The binder covers a mostly looped surface of a cupin type-2 domain-containing protein, where exposed nonpolar side chains and backbone lie among charged groups. The binder is a 63-residue minibinder that meets this surface with two helices.

Target sequence: MAGYHGAIENLTLTNTNFRQVLFTGKHSQLVLMNLKPRQEIGMEVHDNVDQFFRFEKGTGKVVIDKTEYQVVDGDAVVVPAGSIHNIVNTSESEDLKLYTVYSPPNHPDRTVHKTKEEADKAEREEHRH

Starting binder: SERARLEARRRRLMRIIKTAKEMRADAREKAKGGSEVSARTAATLQDEIERLQGKLKKVRERL

The two are predicted to dock like this:
């Protein structure tokens, strides 16, 4: 496997999909995300996955357990495994452009969810078992 | 050992569930004040608690 190379800043800034997996390795997974105005990922926890976030454009709020952080262009956040978290686009008018790295991988390779609704539907089907 | 890893995972899941329930209780209280955002937060945390309880059950079955 030759690895991954990409113009991650430009890819993140131009992405309009809620979630798009770019690369899945054995120990990490690179994913683009875009949140529309007021949209959020939703409270969740990964009991065995660390998650890095890099915000390229926009304004947001990150919740980690009972702590809140304001985030802007160029900020990074690391959510350790076991921390309950959420990412919220706090703008009324602008998208929040970010990429994230799961360690280890969290989503099926090549996953694309154009909208949050598609992502929510996919998650419900995964958890009906 | 696999057993040691399962026991550690069990304890970790129990701690996470406790934190999620505390956060859900806080959100439910704010929702009584009329916050629709807090009501949605509480509902999302309820769903997450149920998922975590499912994982905990599976870990307990392997022990």

At the start, binder I16, M23 and L45 lie over a patch formed by target M43, V45 and I84. At its edges, binder R9 and K55 form salt bridges with target D47, and binder E22 pairs with target K66. All structures and effects here are computed predictions, judged at the interface, rather than measurements. Each mutant is built from the current lead and displaces it only by ranking higher.

What does L13->H do on the first helix? The mutant ranks lower. Leucine rests against target D47, and histidine adds a hydrogen bond to it, but binder R9 loses its salt bridge to the same aspartate. The new bond may come at the expense of an existing one.

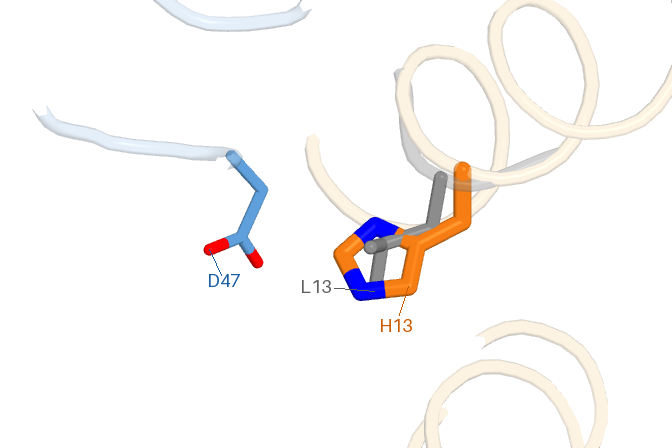
L13->H beside target D47, with the old side chain gray, the new one orange and target residues blue. Throughout, dashed lines are the polar contacts of just the one model drawn; a bond that most other predictions lack is treated as absent in the text.

How does R12->Q/A20->G fare on the same helix? It ranks higher and becomes the current lead. Glutamine keeps arginine's hydrogen bond to the backbone of target D47, a bond that needs no charge. Glycine, like alanine, only grazes target I84. These contacts do not explain the gain or assign it to either replacement.

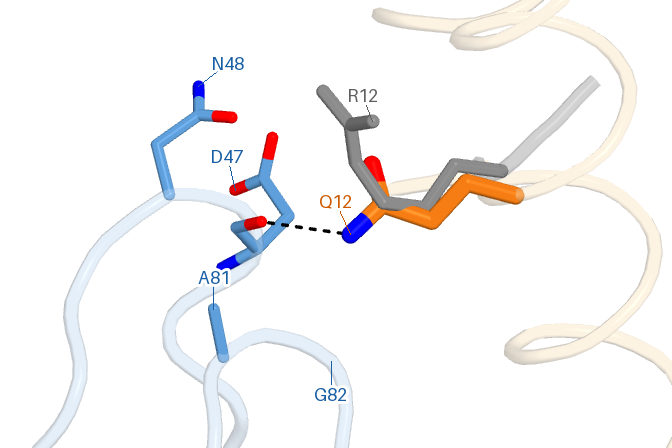
R12->Q with target D47, N48, A81 and G82.

What follows from L13->R/T44->V, one replacement on each helix? Computed binding drops sharply. Position 13 trades a faint contact with target D47 for a salt bridge, and valine lies against target M43 as threonine does. Elsewhere, binder E22 loses touch with target K66, and binder T41 with M43. The binder may sit less snugly, though either replacement could be responsible.

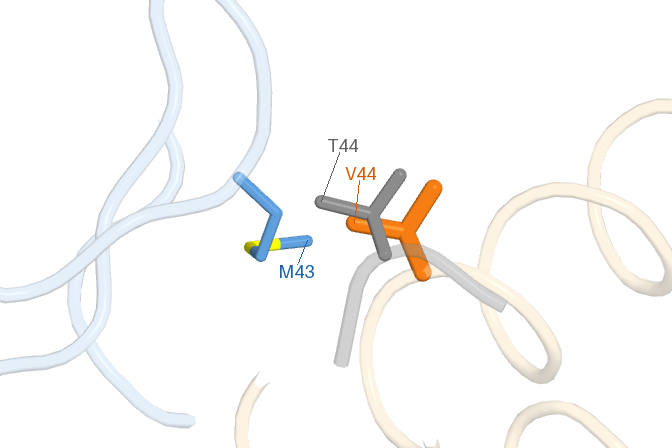
T44->V beside target M43.

What is the effect of R9->M/R51->K? The ranking holds level, so the current lead stays. Methionine gives up arginine's salt bridge to target D47 and hydrogen bond to target N48. On the second helix, lysine still touches target H127 but drops a hydrogen bond to the backbone of target V45. These polar links appear dispensable here.

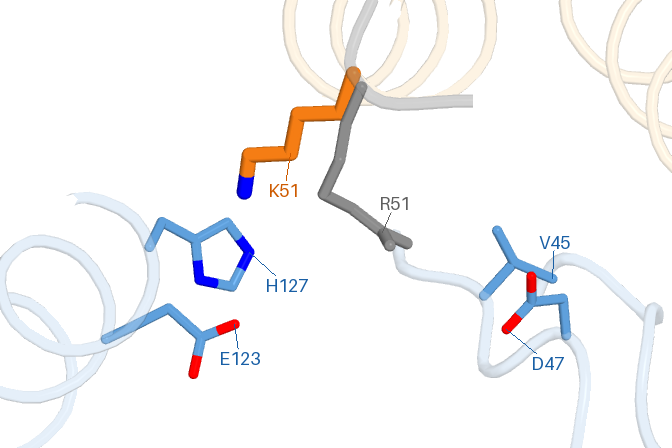
R51->K with target V45, D47, E123 and H127.

And R51->Q alone? It ranks far lower. Glutamine keeps neither of arginine's contacts, with target V45 and H127, and the binder adopts a different pose. Since lysine is tolerated in the previous mutant, a long, positive side chain here probably helps position the binder on this acidic surface.

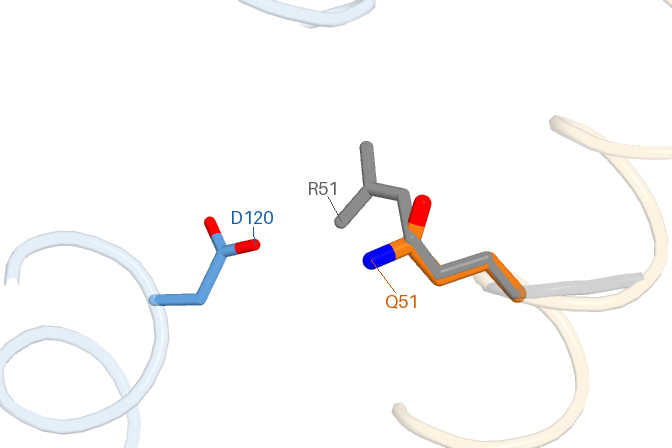
R51->Q near target D120, with the old binder overlaid on the new pose.

What happens with E48->I on the second helix? Computed binding goes up, and the replacement is carried forward. Glutamate lies against target E44, like charge beside like, whereas isoleucine touches both E44 and target M43. Binder R51 now forms a salt bridge with E44 and binder L45 reaches target I84, although binder E22 and T41 lose contacts. Removing the charge plausibly eases repulsion while adding nonpolar cover.

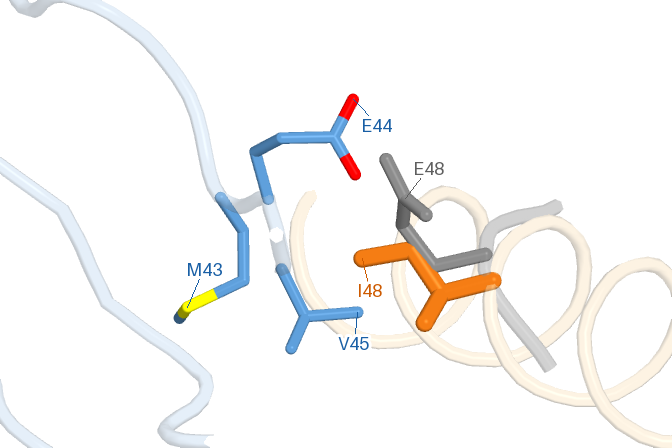
E48->I with target M43, E44 and V45.

Where does G20->A/R28->L land? It is roughly tied with the current lead and is not kept. Position 20 skims target I84 with or without a methyl group, and position 28 has no lasting contact in either form. Binder T19 gains a contact with I84 as binder L45 loses one, perhaps an even trade.

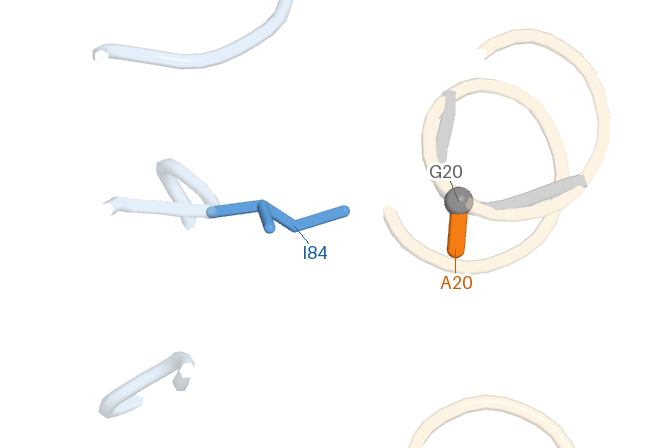
G20->A beside target I84.

What comes of M23->F/R51->F? The mutant falls far down the ranking. On the first helix, phenylalanine keeps methionine's contacts with target M43, D65 and I84 and adds K66. At 51, the ring forfeits the salt bridge to target E44. Binder L45 and L52 also leave target I84 and V45. Lost charge and added bulk are both plausible causes.

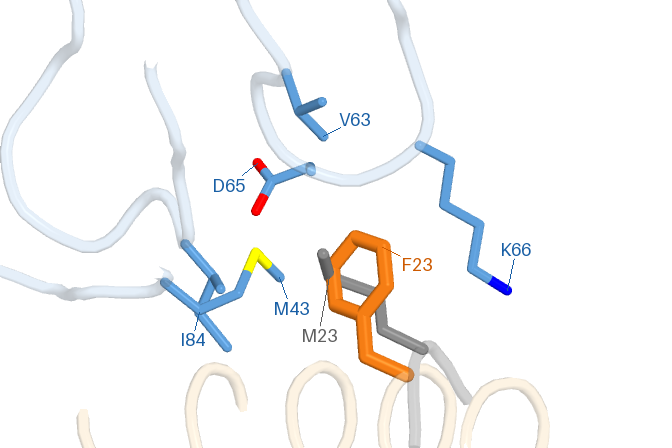
M23->F with target M43, V63, D65, K66 and I84.

What about I16->L, in the first helix? Computed binding goes down steeply. Isoleucine spans target V45, D47, G82 and I84, while leucine retains only G82. Binder L45 and L52 lose their contacts with I84 and V45 too. The two side chains are isomers, so the fit probably depends on isoleucine's branch close to the backbone.

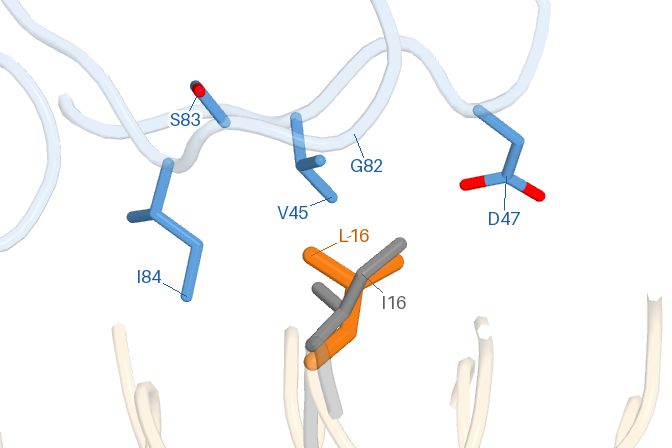
I16->L with target V45, D47, G82, S83 and I84.

How does E22->N/M23->F compare? It ranks far below the current lead. Asparagine gives up glutamate's faint touch on target K66. Phenylalanine meets the same target residues as methionine, yet binder L45 parts from target I84 and binder I48 from target M43. With two large losses sharing F23, a rigid ring may be wedging the second helix away, though it is never tested alone.

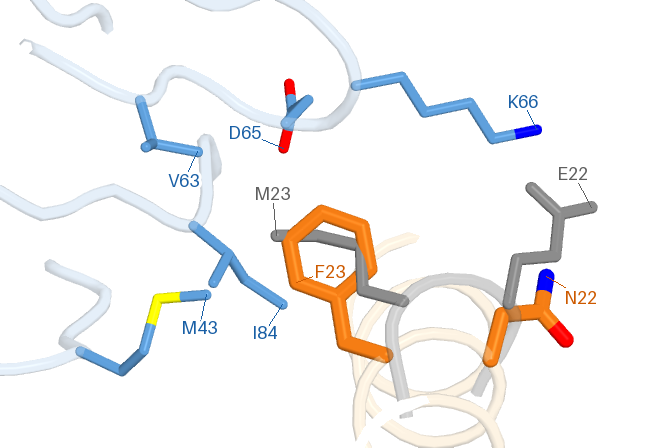
M23->F and E22->N with target M43, V63, D65, K66 and I84.

What does Q12->R/I48->E do? Restoring these starting residues sends computed binding down. Position 12 keeps its bond to the backbone of target D47. Glutamate at 48 hydrogen-bonds to the backbone of target V45 but leaves target M43, and binder R51 loses its salt bridge to target E44. This largely mirrors the earlier gain, pointing to position 48 as the likelier cause.

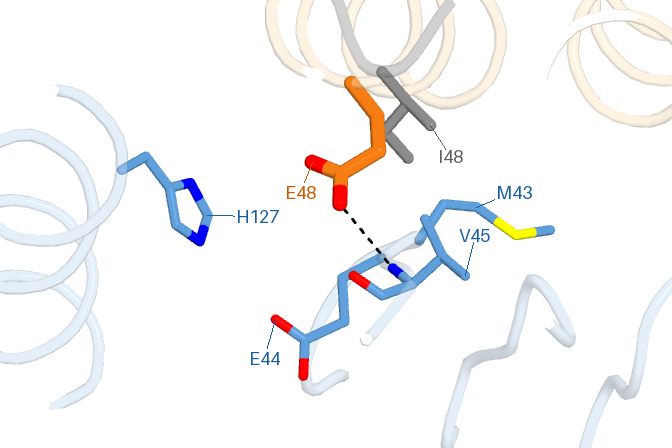
I48->E with target M43, E44, V45 and H127.

What is the result of R9->N/M23->Y? It ranks lower. Asparagine loses the salt bridge to target D47, and tyrosine reaches target K66 but abandons target M43. Binder I16 and L52 come off target I84 and V45. Because an earlier mutant loses the R9 salt bridge without harm, the ring at 23 is the stronger suspect.

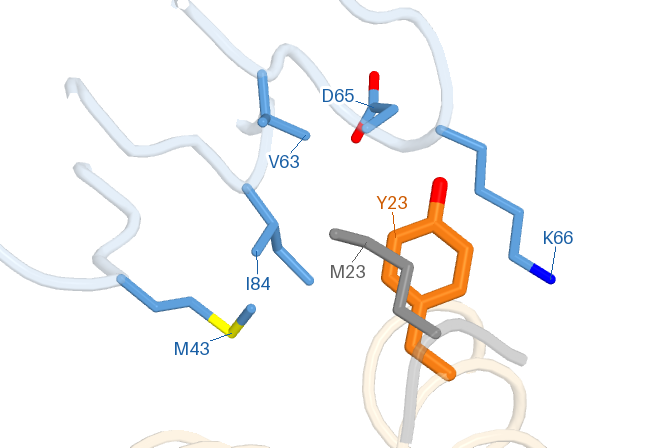
M23->Y with target M43, V63, D65, K66 and I84.

How does T41->H/T44->Q fare on the second helix? Computed binding rises, making this the current lead. Threonine 41 only brushes target M43, whereas histidine lies against it and hydrogen-bonds to target E40. At 44, glutamine keeps the M43 contact, adds target G42 and hydrogen-bonds to the M43 backbone. Longer polar side chains seem to suit this exposed loop, though their separate shares are unknown.

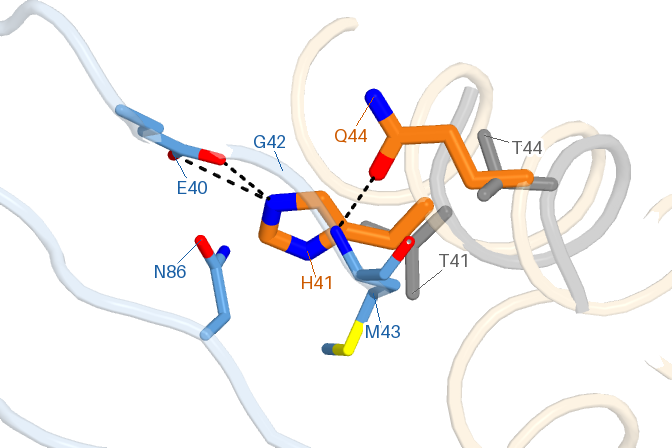
T41->H and T44->Q with target E40, G42, M43 and N86.

What changes with R9->Y/Q12->R? The ranking is essentially unmoved, and neither is kept. Tyrosine swaps the salt bridge to target D47 for a hydrogen bond and close contact. Arginine at 12 retains the D47 backbone bond and adds one to target N48. This edge apparently accepts several polar arrangements.

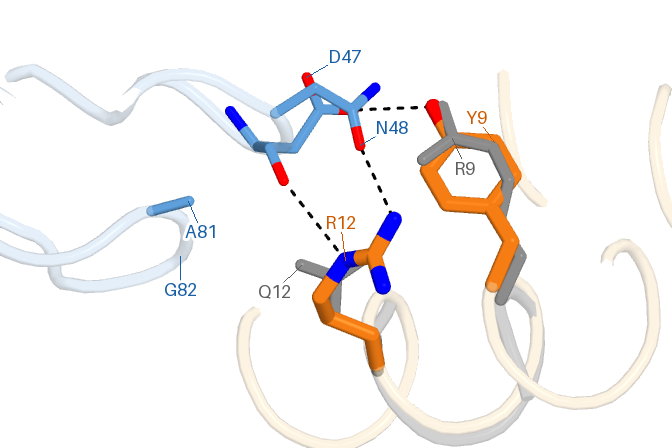
Q12->R and R9->Y with target D47, N48, A81 and G82.

And Q44->H/L45->V? This mutant ranks below the current lead. Both binder positions still touch target M43, but histidine loses glutamine's backbone hydrogen bond and its contact with target G42, while the shorter valine no longer reaches target I84. Either loss could account for the decline.

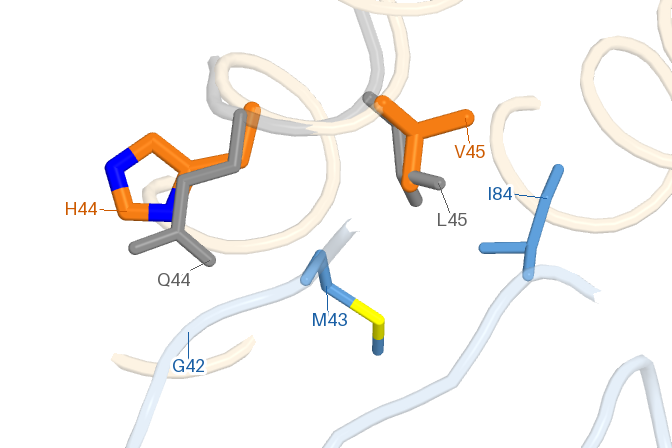
Q44->H and L45->V with target G42, M43 and I84.

Where does Q12->E/E22->A rank? It comes out level and is set aside. Glutamate cannot donate glutamine's hydrogen bond to the backbone of target D47 and only skims target A81 and G82. Alanine removes the salt bridge that binder E22 now makes with target K66. Binder R15 gains a bond to the G82 backbone, which may compensate.

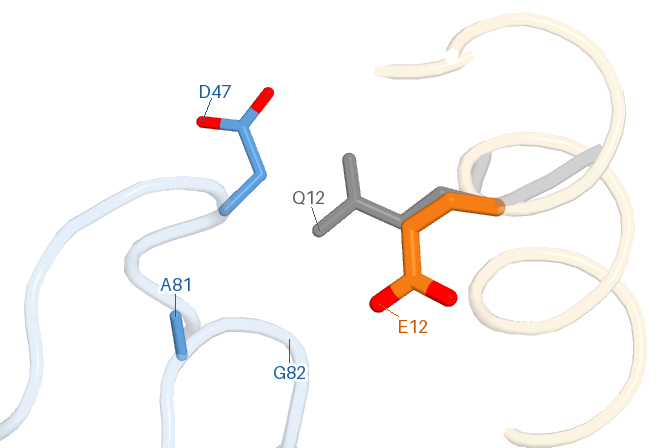
Q12->E with target D47, A81 and G82.

What does Q12->H/A31->G bring? Computed binding is practically unchanged, so the current lead stands. Histidine preserves the bond to the backbone of target D47 and rests against that residue, as binder L13 and I16 now do. Position 31 stays clear of the target either way. Extra contact around D47 seems to earn little.

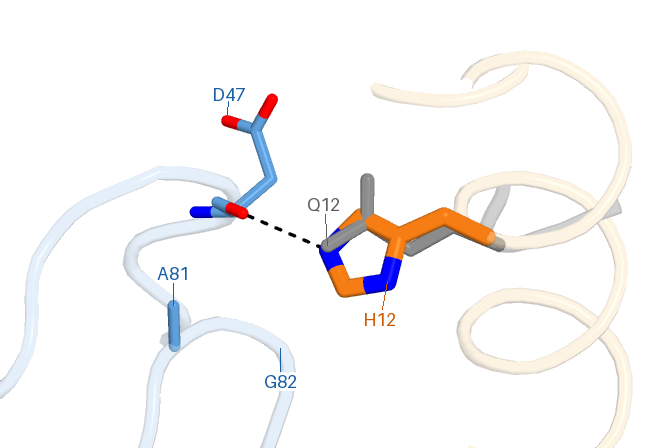
Q12->H with target D47, A81 and G82.

The best design carries R12->Q/A20->G/T41->H/T44->Q/E48->I and ranks far higher than the start, with a confidently predicted interface.

Final binder: SERARLEARRRQLMRIIKTGKEMRADAREKAKGGSEVSARHAAQLQDIIERLQGKLKKVRERL

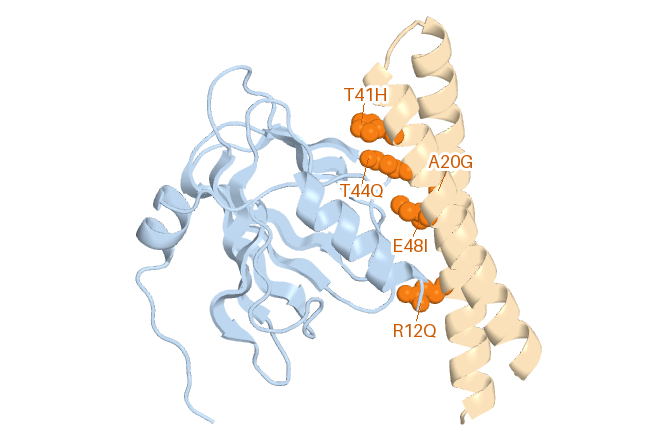
The final complex, with the target pale blue, the binder pale orange and side chains that differ from the start as orange spheres.

The predictions favor a close nonpolar fit over target M43, V45 and I84: isoleucine at binder 16, flexible methionine at 23, leucine at 45, and isoleucine rather than an acid at 48. Around this center, they favor a long, positive side chain at binder 51, near target E44, and the polar pair H41 and Q44, which hydrogen-bond to target E40 and the M43 backbone. Binder positions 9, 12 and 22 appear more forgiving, and added bonds to target D47 bring no evident gain.

The clearest replacements to avoid are leucine at 16 and glutamine at 51. Aromatic rings at 23 and histidine or arginine at 13 also look unfavorable, although of these only H13 is tested alone.